An antibody against the Mediator complex subunit 15 KIX domain-containing protein from Claviceps faces a chemically mixed site: mostly helical, with hydrophobic side chains interspersed among histidines and charges of both signs. The problem is to cover the greasy parts without stranding a polar group. Every structure and outcome here came from computational prediction, not an assay.

Target: MVENTQQTAGSGQMAPQQPQRPPTEVPLHRIIYQTIINDSQTTPSTMAWQLDTNANERMGLTMDLISNIALAVHDIGHVRAAELGCNFEQEMFHKSPSKEAYHQAMANKILDFYKKKQENESRIQSAGGTPSANSTS

Starting Fv: VH: EVQLQQSGAELVKPGASVKLSCKASGYTITDSGIHWVKQRPGRGLEWIGRIRSYPLIVKYNEKFKSKATLTVDKPSSTAYMQLSSLTSEDSAVYYCARKDFTPASEEFYWGQGTTLTVSS VL: QAVVTQESALTTSPGETVTLTCRSSTGALGYEYLVNWVQEKPDHLFTGLIGGTGNPFPGVPARFSGSLIGNKAALTITGAQTEDEAIYFCALIYLTTIVFGGGTKLTVL

Structure prediction before any mutation:
């Protein structure tokens, strides 16, 4: 069992929410969604645009970010990609001065990882040097 | 109640382009994005890609990257897919679909499909 | 990228229990991949049956259930009916992408 009490002992309840890896019968999507819900419960929204942004919208953007992290960063794994994505989304959700700024920050980060994926694929293809019908992996 | 209304059947010539539409009602198109799926008889279903309208985020199946272009018109809540350089391989039924991420819903809503026939 | 495998065809009779399976080449069903089941009837009539691996959508008959059995997702029809003759697709939801199985044609004699 993971001992999570040390994570909260020093900073109290204001620390960003991160996905925890539970027993394998709980889907990752559910863990991420619950992380967003817990964040909303522990870090009150103080701006009108935040109240106008529901959990389904936050979930969709978070999932897009996590997906691009997982594709761009070699061997990261889904749990670590989810931690990074949730941390970034939570920071932008609570720090951004407007919904437009929040959306732009998320879109920029997603684009950064998309470009990193494209760069990685180009290096892999050029590094082989020996073409064949099945050599593009 | 969520509904996805797709445009009508299309008959086009090889080499042309076509733009298919998918109008969403019963939810805000910015919440979850729209998927596009290709169906050919005996070939099953193939995921083409996903578009989120705001912020604009598009993700393609690599197989379709040079064939399909996904766009969205936020004011009309309408997603579009343009297929270019049509060949007989593009003859299919095309669906748009939406997935809701909330645990209580977890529903996958399908449009009725658009039949595209590319005839030589 | 995952390859999703389903039986190409199954035959059953009214009143029988039949189980359709869906397997991923990666093997991580239920955690990284959520499994949806979709029914296609003639004239491209698509109906969602199961979401989240085991959650029937509203209005789906009680005879349809979804589960994980070992490293496979399963759609079970308990007491199959003639109107259940259809093609059944599993769809693996991987974050924001979808990978479909090839579909199982179910014949109900």
């Amino acid at each position: 069992m993971v001992e999570n009490t040390q994570q909260t002992a020093g900073s109290g309840q204001m620390a960003p929410q991160q996905p925890q890896r539970p027993p394998t019968e709980v889907p990752l999507h559910r863990i991420i969604y619950q992380t967003i819900i817990n964040d909303s419960q522990t870090t009150p929204s103080t701006m009108a645009w935040q109240l106008d942004t529901n959990a389904n919208e936050r979930m969709g953007l978070t999932m897009d970010l996590i997906s691009n992290i997982a594709l761009a960063v070699h061997d990261i794994g889904h749990v670590r990609a989810a931690e990074l994505g949730c941390n970034f989304e939570q920071e932008m959700f609570h720090k951004s001065p407007s919904k437009e700024a929040y959306h732009q920050a998320m879109a920029n980060k997603i684009l950064d990882f998309y470009k990193k994926k494209q760069e990685n694929e180009s290096r892999i293809q050029s590094a082989g040097g020996t073409p064949s019908a099945n050599s593009t992996s | 109640e969520v509904q996805l209304q797709q445009s009508g059947a299309e008959l086009v010539k090889p080499g042309a382009s076509v733009k298919l539409s998918c109008k969403a009602s019963g939810y805000t198109i910015t919440d979850s994005g729209i998927h596009w799926v290709k169906q050919r008889p005996g070939r099953g279903l193939e995921w083409i890609g996903r578009i989120r309208s705001y912020p604009l985020i598009v993700k393609y199946n690599e197989k379709f990257k040079s064939k399909a272009t996904l766009t969205v018109d936020k004011p009309s809540s309408t997603a579009y897919m343009q297929l270019s350089s049509l060949t007989s391989e593009d003859s299919a039924v095309y669906y748009c679909a939406r997935k809701d991420f909330t645990p209580a819903s977890e529903e996958f809503y399908w449009g009725q499909g658009t039949t595209l026939t590319v005839s030589s | 990228q995952a390859v999703v495998t389903q039986e190409s065809a199954l035959t059953t009779s009214p009143g029988e229990t039949v189980t359709l399976t869906c397997r991923s080449s990666t093997g991580a069903l239920g955690y990284e991949y959520l499994v949806n089941w979709v029914q296609e009837k003639p004239d491209h009539l698509f109906t969602g049956l199961i979401g989240g691996t085991g959650n029937p959508f509203p209005g789906v008959p009680a005879r349809f259930s979804g589960s994980l059995i070992g490293n496979k997702a399963a759609l079970t029809i308990t007491g199959a009916q003639t109107e259940d003759e259809a093609i059944y697709f599993c769809a693996l939801i991987y974050l924001t992408t979808i990978v479909f199985g090839g579909g199982t044609k179910l014949t109900v004699l």

Numbering is sequential along each chain. Antibody residues are marked VH or VL; unmarked residues are the target's. The starting Fv was the first lead.

## Mutant 1: CDR-L3

Computationally, the binder carrying VL I93V+T96L bound comparably to the current lead. VL Ile93 had only grazed His29, and valine made no steady contact. Leucine packed against Met63 and Asp64 as threonine had, so its extra hydrophobic bulk found no new partner.

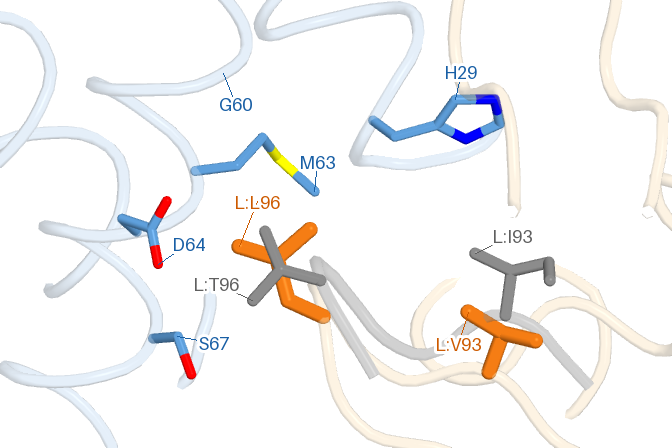
VL I93V+T96L near His29, Met63 and Asp64, with old side chains gray, new ones orange and target residues blue. The close-ups each come from a single predicted structure, whose polar contacts are dashed; the description keeps to bonds found in a majority of the models.

## Mutant 2: CDR-H3 and CDR-L3

VH P103N+VL Y94N rendered the binder far less potent in the prediction. VH Pro103 had rested against Tyr33, while VL Tyr94 had packed and hydrogen-bonded with His78. The mutant could not be placed reliably, leaving the cause uncertain, though small, polar asparagines may have replaced these rings poorly.

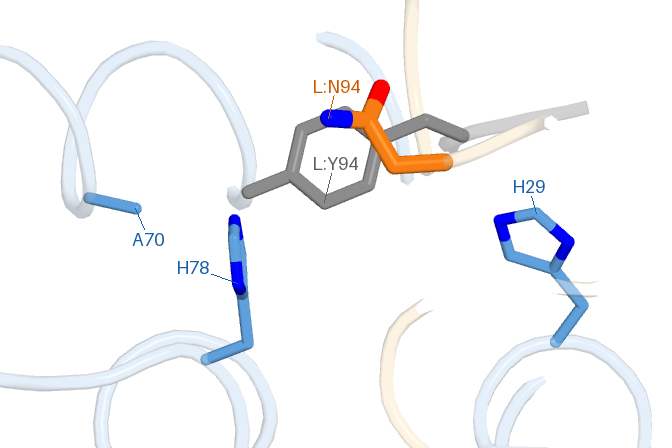
VL Y94N beside His29, Ala70 and His78.

## Mutant 3: CDR-L1 and CDR-L3

For VL G30P+E32S+Y94F, the model expected binding to hold. VL Pro30 lost glycine's faint contacts, and VL Ser32 preserved glutamate's hydrogen bond to His78. VL Phe94 still packed on that histidine without hydrogen-bonding, suggesting that the tyrosine hydroxyl was dispensable.

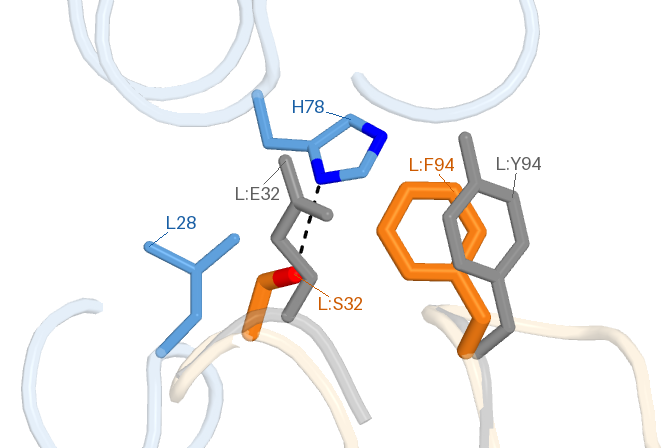
VL Y94F+E32S near Leu28 and His78, with the old binder overlaid on the new pose.

## Mutant 4: CDR-H2 and CDR-L3

VH R52I+Y54E+VL Y94G appeared highly detrimental to predicted binding. VH Arg52 had hydrogen-bonded to the Glu57 backbone and packed on Leu61, while the VH and VL tyrosines had met His103 and His78, respectively. No trustworthy pose emerged, and no single change could be blamed.

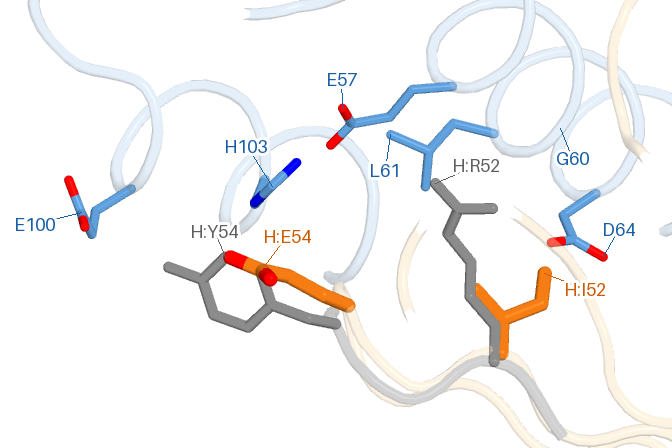
VH R52I+Y54E overlaid on the earlier pose, near Glu57, Leu61 and His103.

## Mutant 5: CDR-H2 and CDR-L1

VH R52Y+K59V+VL Y31I was predicted to be affinity-neutral. The VH changes removed hydrogen bonds to Glu57 and Ser67, although VH Tyr52 still covered Leu61. VL Ile31 kept the backbone hydrogen bond with Leu28, which needs no particular side chain, and traded Val79 packing for Glu25. Retained packing may have cushioned the polar losses.

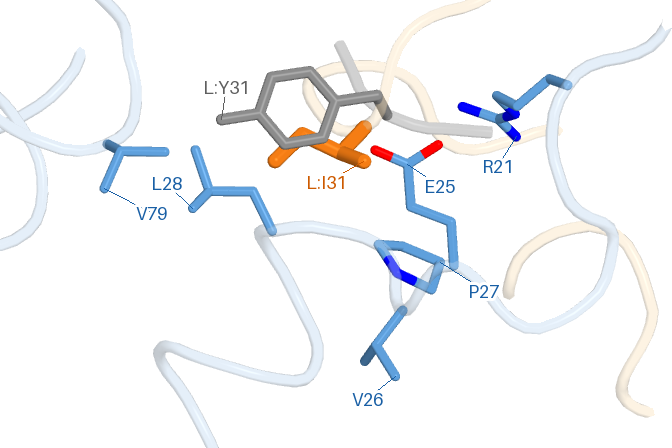
VL Y31I near Glu25, Leu28 and Val79, with the old binder overlaid on the new pose.

## Mutant 6: CDR-H3 and CDR-L1

In the model, the binder carrying VH K99I+D100E+VL E32G compared favorably with the current lead, and replaced it. VH position 99 made no steady contact before or after, and VH position 100 merely brushed Asn56. VL Gly32 gave up glutamate's His78 contacts. As the pose shifted, VH Phe101 gained packing on His29, so the benefit may have been indirect.

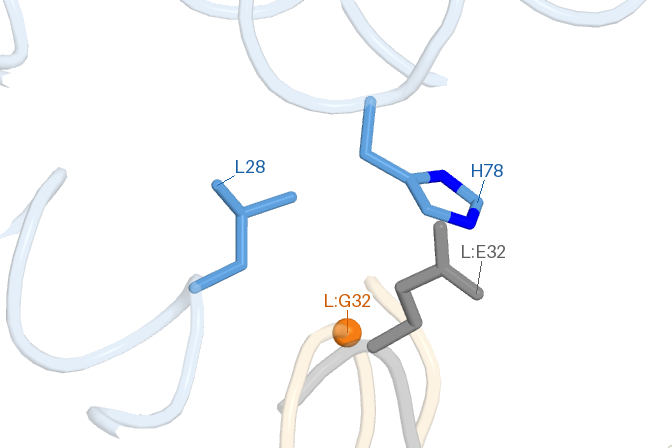
VL E32G beside Leu28 and His78.

## Mutant 7: CDR-L1 and CDR-L3

VL L34D+T96K left the binder much less potent, as modelled. VL Asp34 still lay against Pro27 and His29, while VL Lys96 largely lost threonine's packing on Met63 and Asp64. Neighboring VL Leu95 lost its His29 hydrogen bond and Ile66 contact. Charges are costly to strip of water, which probably made them poor occupants of these packing positions.

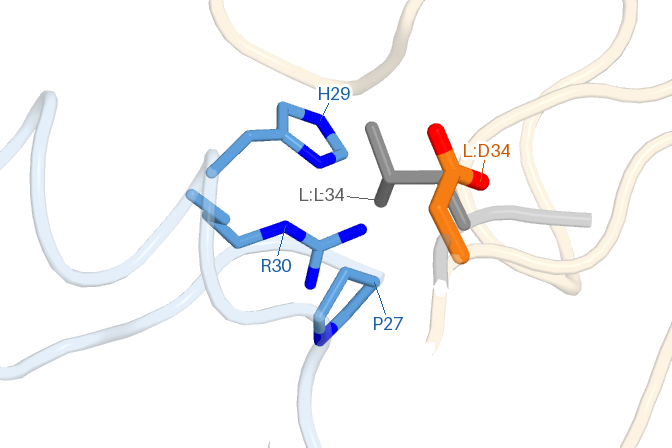
VL L34D beside Pro27, His29 and Arg30.

## Mutant 8: CDR-H3 and CDR-L2

For VH E106D+VL T53S, the model expected binding to rise, and this mutant became the current lead. Either acid barely reached Arg30, and VL position 53 had no steady partner. The pose shifted, giving VH Tyr54 a hydrogen bond to the target's Glu100 and taking VH Pro103 off Tyr33. The changed residues' own contacts did not explain the gain.

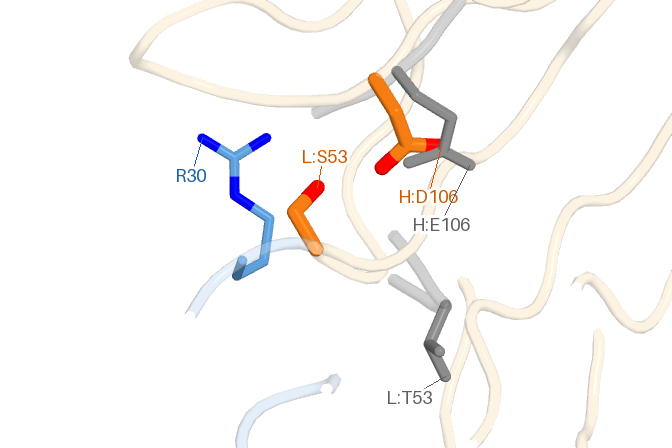
VH E106D+VL T53S, shown with Arg30.

## Mutant 9: CDR-H3 and CDR-L3

VH P103I+VL Y94Q looked strongly detrimental to computed binding. Isoleucine retained proline's backbone hydrogen bond to Arg30, and glutamine packed on His78 as tyrosine had. Elsewhere, VH Tyr54 lost its hydrogen bond and VL Tyr31 left His78, but other contacts formed, so the size of the drop remained unexplained.

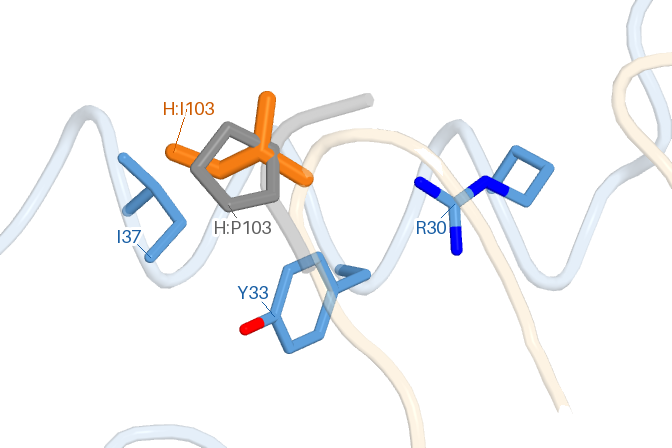
VH P103I near Arg30, Tyr33 and Ile37.

## Mutant 10: CDR-H2 and CDR-H3

The prediction for VH R50G+T102D+A104R was sharply affinity-reducing. Glycine erased the VH Arg50 salt bridge to Asp64, VH Asp102 lost threonine's backbone hydrogen bond to Arg30, and VH Arg104 found no partner. VH Phe101 also lost Tyr33 and Asn56. VH Arg52 took up Asp64, apparently without making up for these losses.

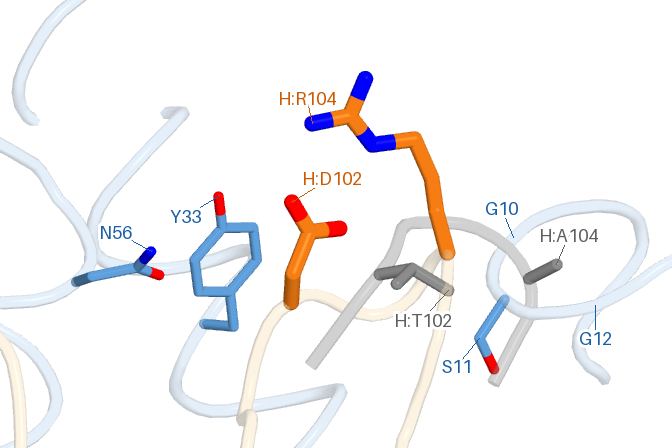
VH T102D+A104R near Tyr33 and Asn56, with the old binder overlaid on the new pose.

## Mutant 11: CDR-H2 and CDR-L3

Computationally, the binder carrying VH I57V+VL Y94R bound far less well than the current lead. Valine kept isoleucine's packing on Asp64, but arginine abandoned tyrosine's contact with His78. A long, positive side chain may have suited that histidine poorly. VH Phe101 again lost Tyr33 and Asn56 as the pose moved.

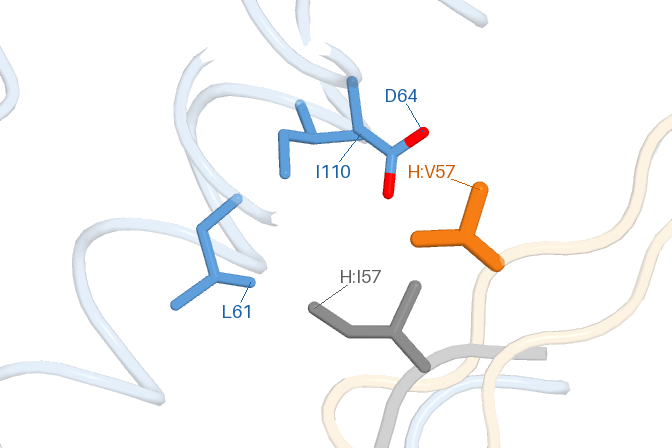
VH I57V beside Leu61, Asp64 and Ile110.

## Mutant 12: CDR-H2

VH R52I+Y54E made the binder more potent in the prediction and was carried forward. VH Ile52 packed on Gly60 instead of Leu61; a helical glycine leaves room for a branched hydrophobe. VH Glu54 stayed against His103 but lost tyrosine's hydrogen bond, while VH Arg50 gained one to the Gly60 backbone. The same pair had fared badly in mutant 4, implicating VL Y94G there, although the lead had since changed.

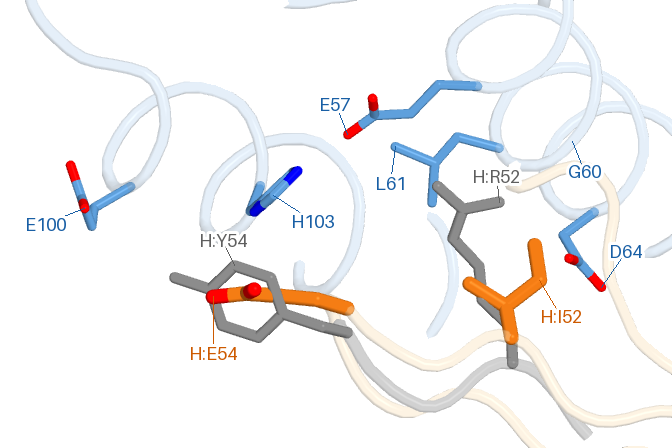
VH R52I+Y54E near Gly60, Leu61 and His103.

## Mutant 13: CDR-H3, CDR-L1 and CDR-L3

For VH P103S+VL Y31N+I93T, the model expected binding to fall steeply. The antibody adopted a different pose: VH Ser103 lost the Arg30 hydrogen bond, VL Asn31 left Glu25 and His78 for His74 and Asp75, and VL Thr93 lost a marginal His29 contact. A new hydrogen bond to Asp75 apparently could not repay the displacement.

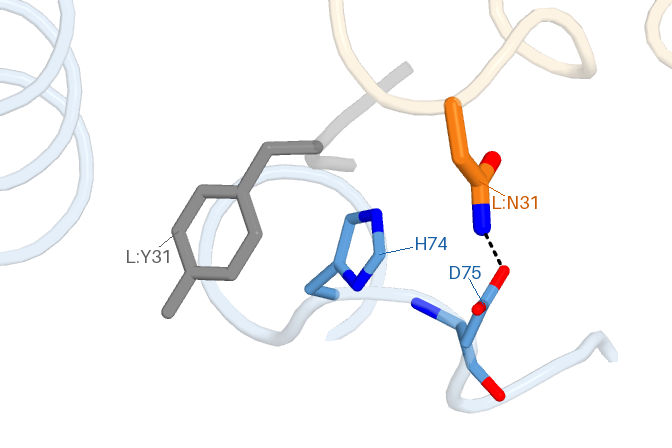
VL Y31N beside His74 and Asp75, with the old binder overlaid on the new pose.

## Mutant 14: CDR-H3 and CDR-L3

VH P103E+S105D+VL Y94G appeared inconsequential for predicted binding. VH Glu103 kept the backbone hydrogen bond to Arg30, while VH Asp105 lost serine's; neither acid formed a salt bridge. VL Tyr94 had only skimmed the target in this lead, perhaps explaining why glycine, which hydrogen-bonded to His29 through its backbone, was now tolerated.

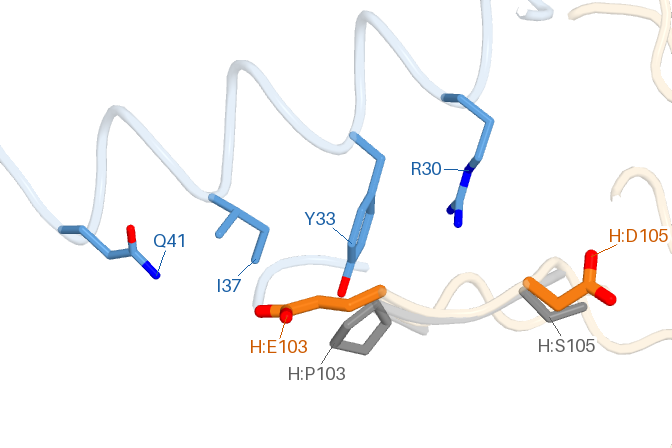
VH P103E+S105D near Arg30, Tyr33 and Gln41.

## What the target wants

Mutant 12 was the best design overall, combining VH R52I+Y54E+K99I+D100E+E106D with VL E32G+T53S. Its interface was confidently modelled, and its predicted binding far exceeded the starting Fv's.

Final Fv: VH: EVQLQQSGAELVKPGASVKLSCKASGYTITDSGIHWVKQRPGRGLEWIGRIISEPLIVKYNEKFKSKATLTVDKPSSTAYMQLSSLTSEDSAVYYCARIEFTPASDEFYWGQGTTLTVSS VL: QAVVTQESALTTSPGETVTLTCRSSTGALGYGYLVNWVQEKPDHLFTGLIGGSGNPFPGVPARFSGSLIGNKAALTITGAQTEDEAIYFCALIYLTTIVFGGGTKLTVL

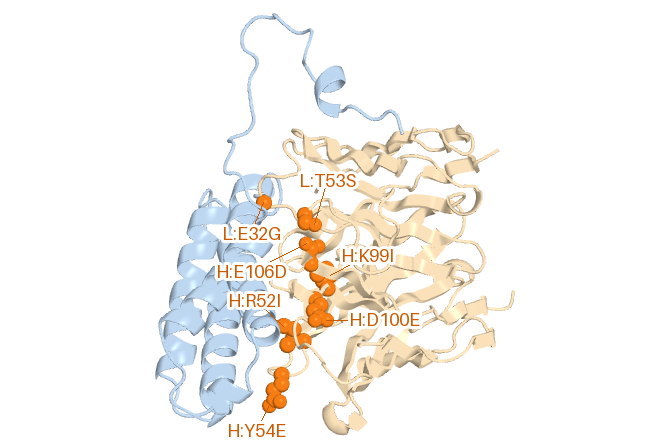
The final complex, with the target pale blue, the binder pale orange and side chains that differ from the start as orange spheres.

The predictions favored an aromatic VH Phe101 spanning His29, Tyr33, Met59 and Met63, a positive VH Arg50 paired with Asp64, and VH Pro55 against Leu61, His103 and Ala107. Beside these, they favored VH Ile52 over Gly60 together with VH Glu54 at His103. Arg30 was held by backbone hydrogen bonds from VH Thr102, Pro103 and Ser105, so loop shape seemed to matter more there than added acids. On VL, they favored a hydrophobic or aromatic residue at 31 and uncharged packing residues at 34, 95 and 96.

Combinations to avoid included those that charged VL 34 and 96, removed VH Arg50 while charging CDR-H3, or put asparagine, glutamine or arginine at VL 94 while it packed on His78. Replacing VH Pro103 was usually, though not always, unfavorable. Because changes always came in groups, these single-position preferences remain inferences.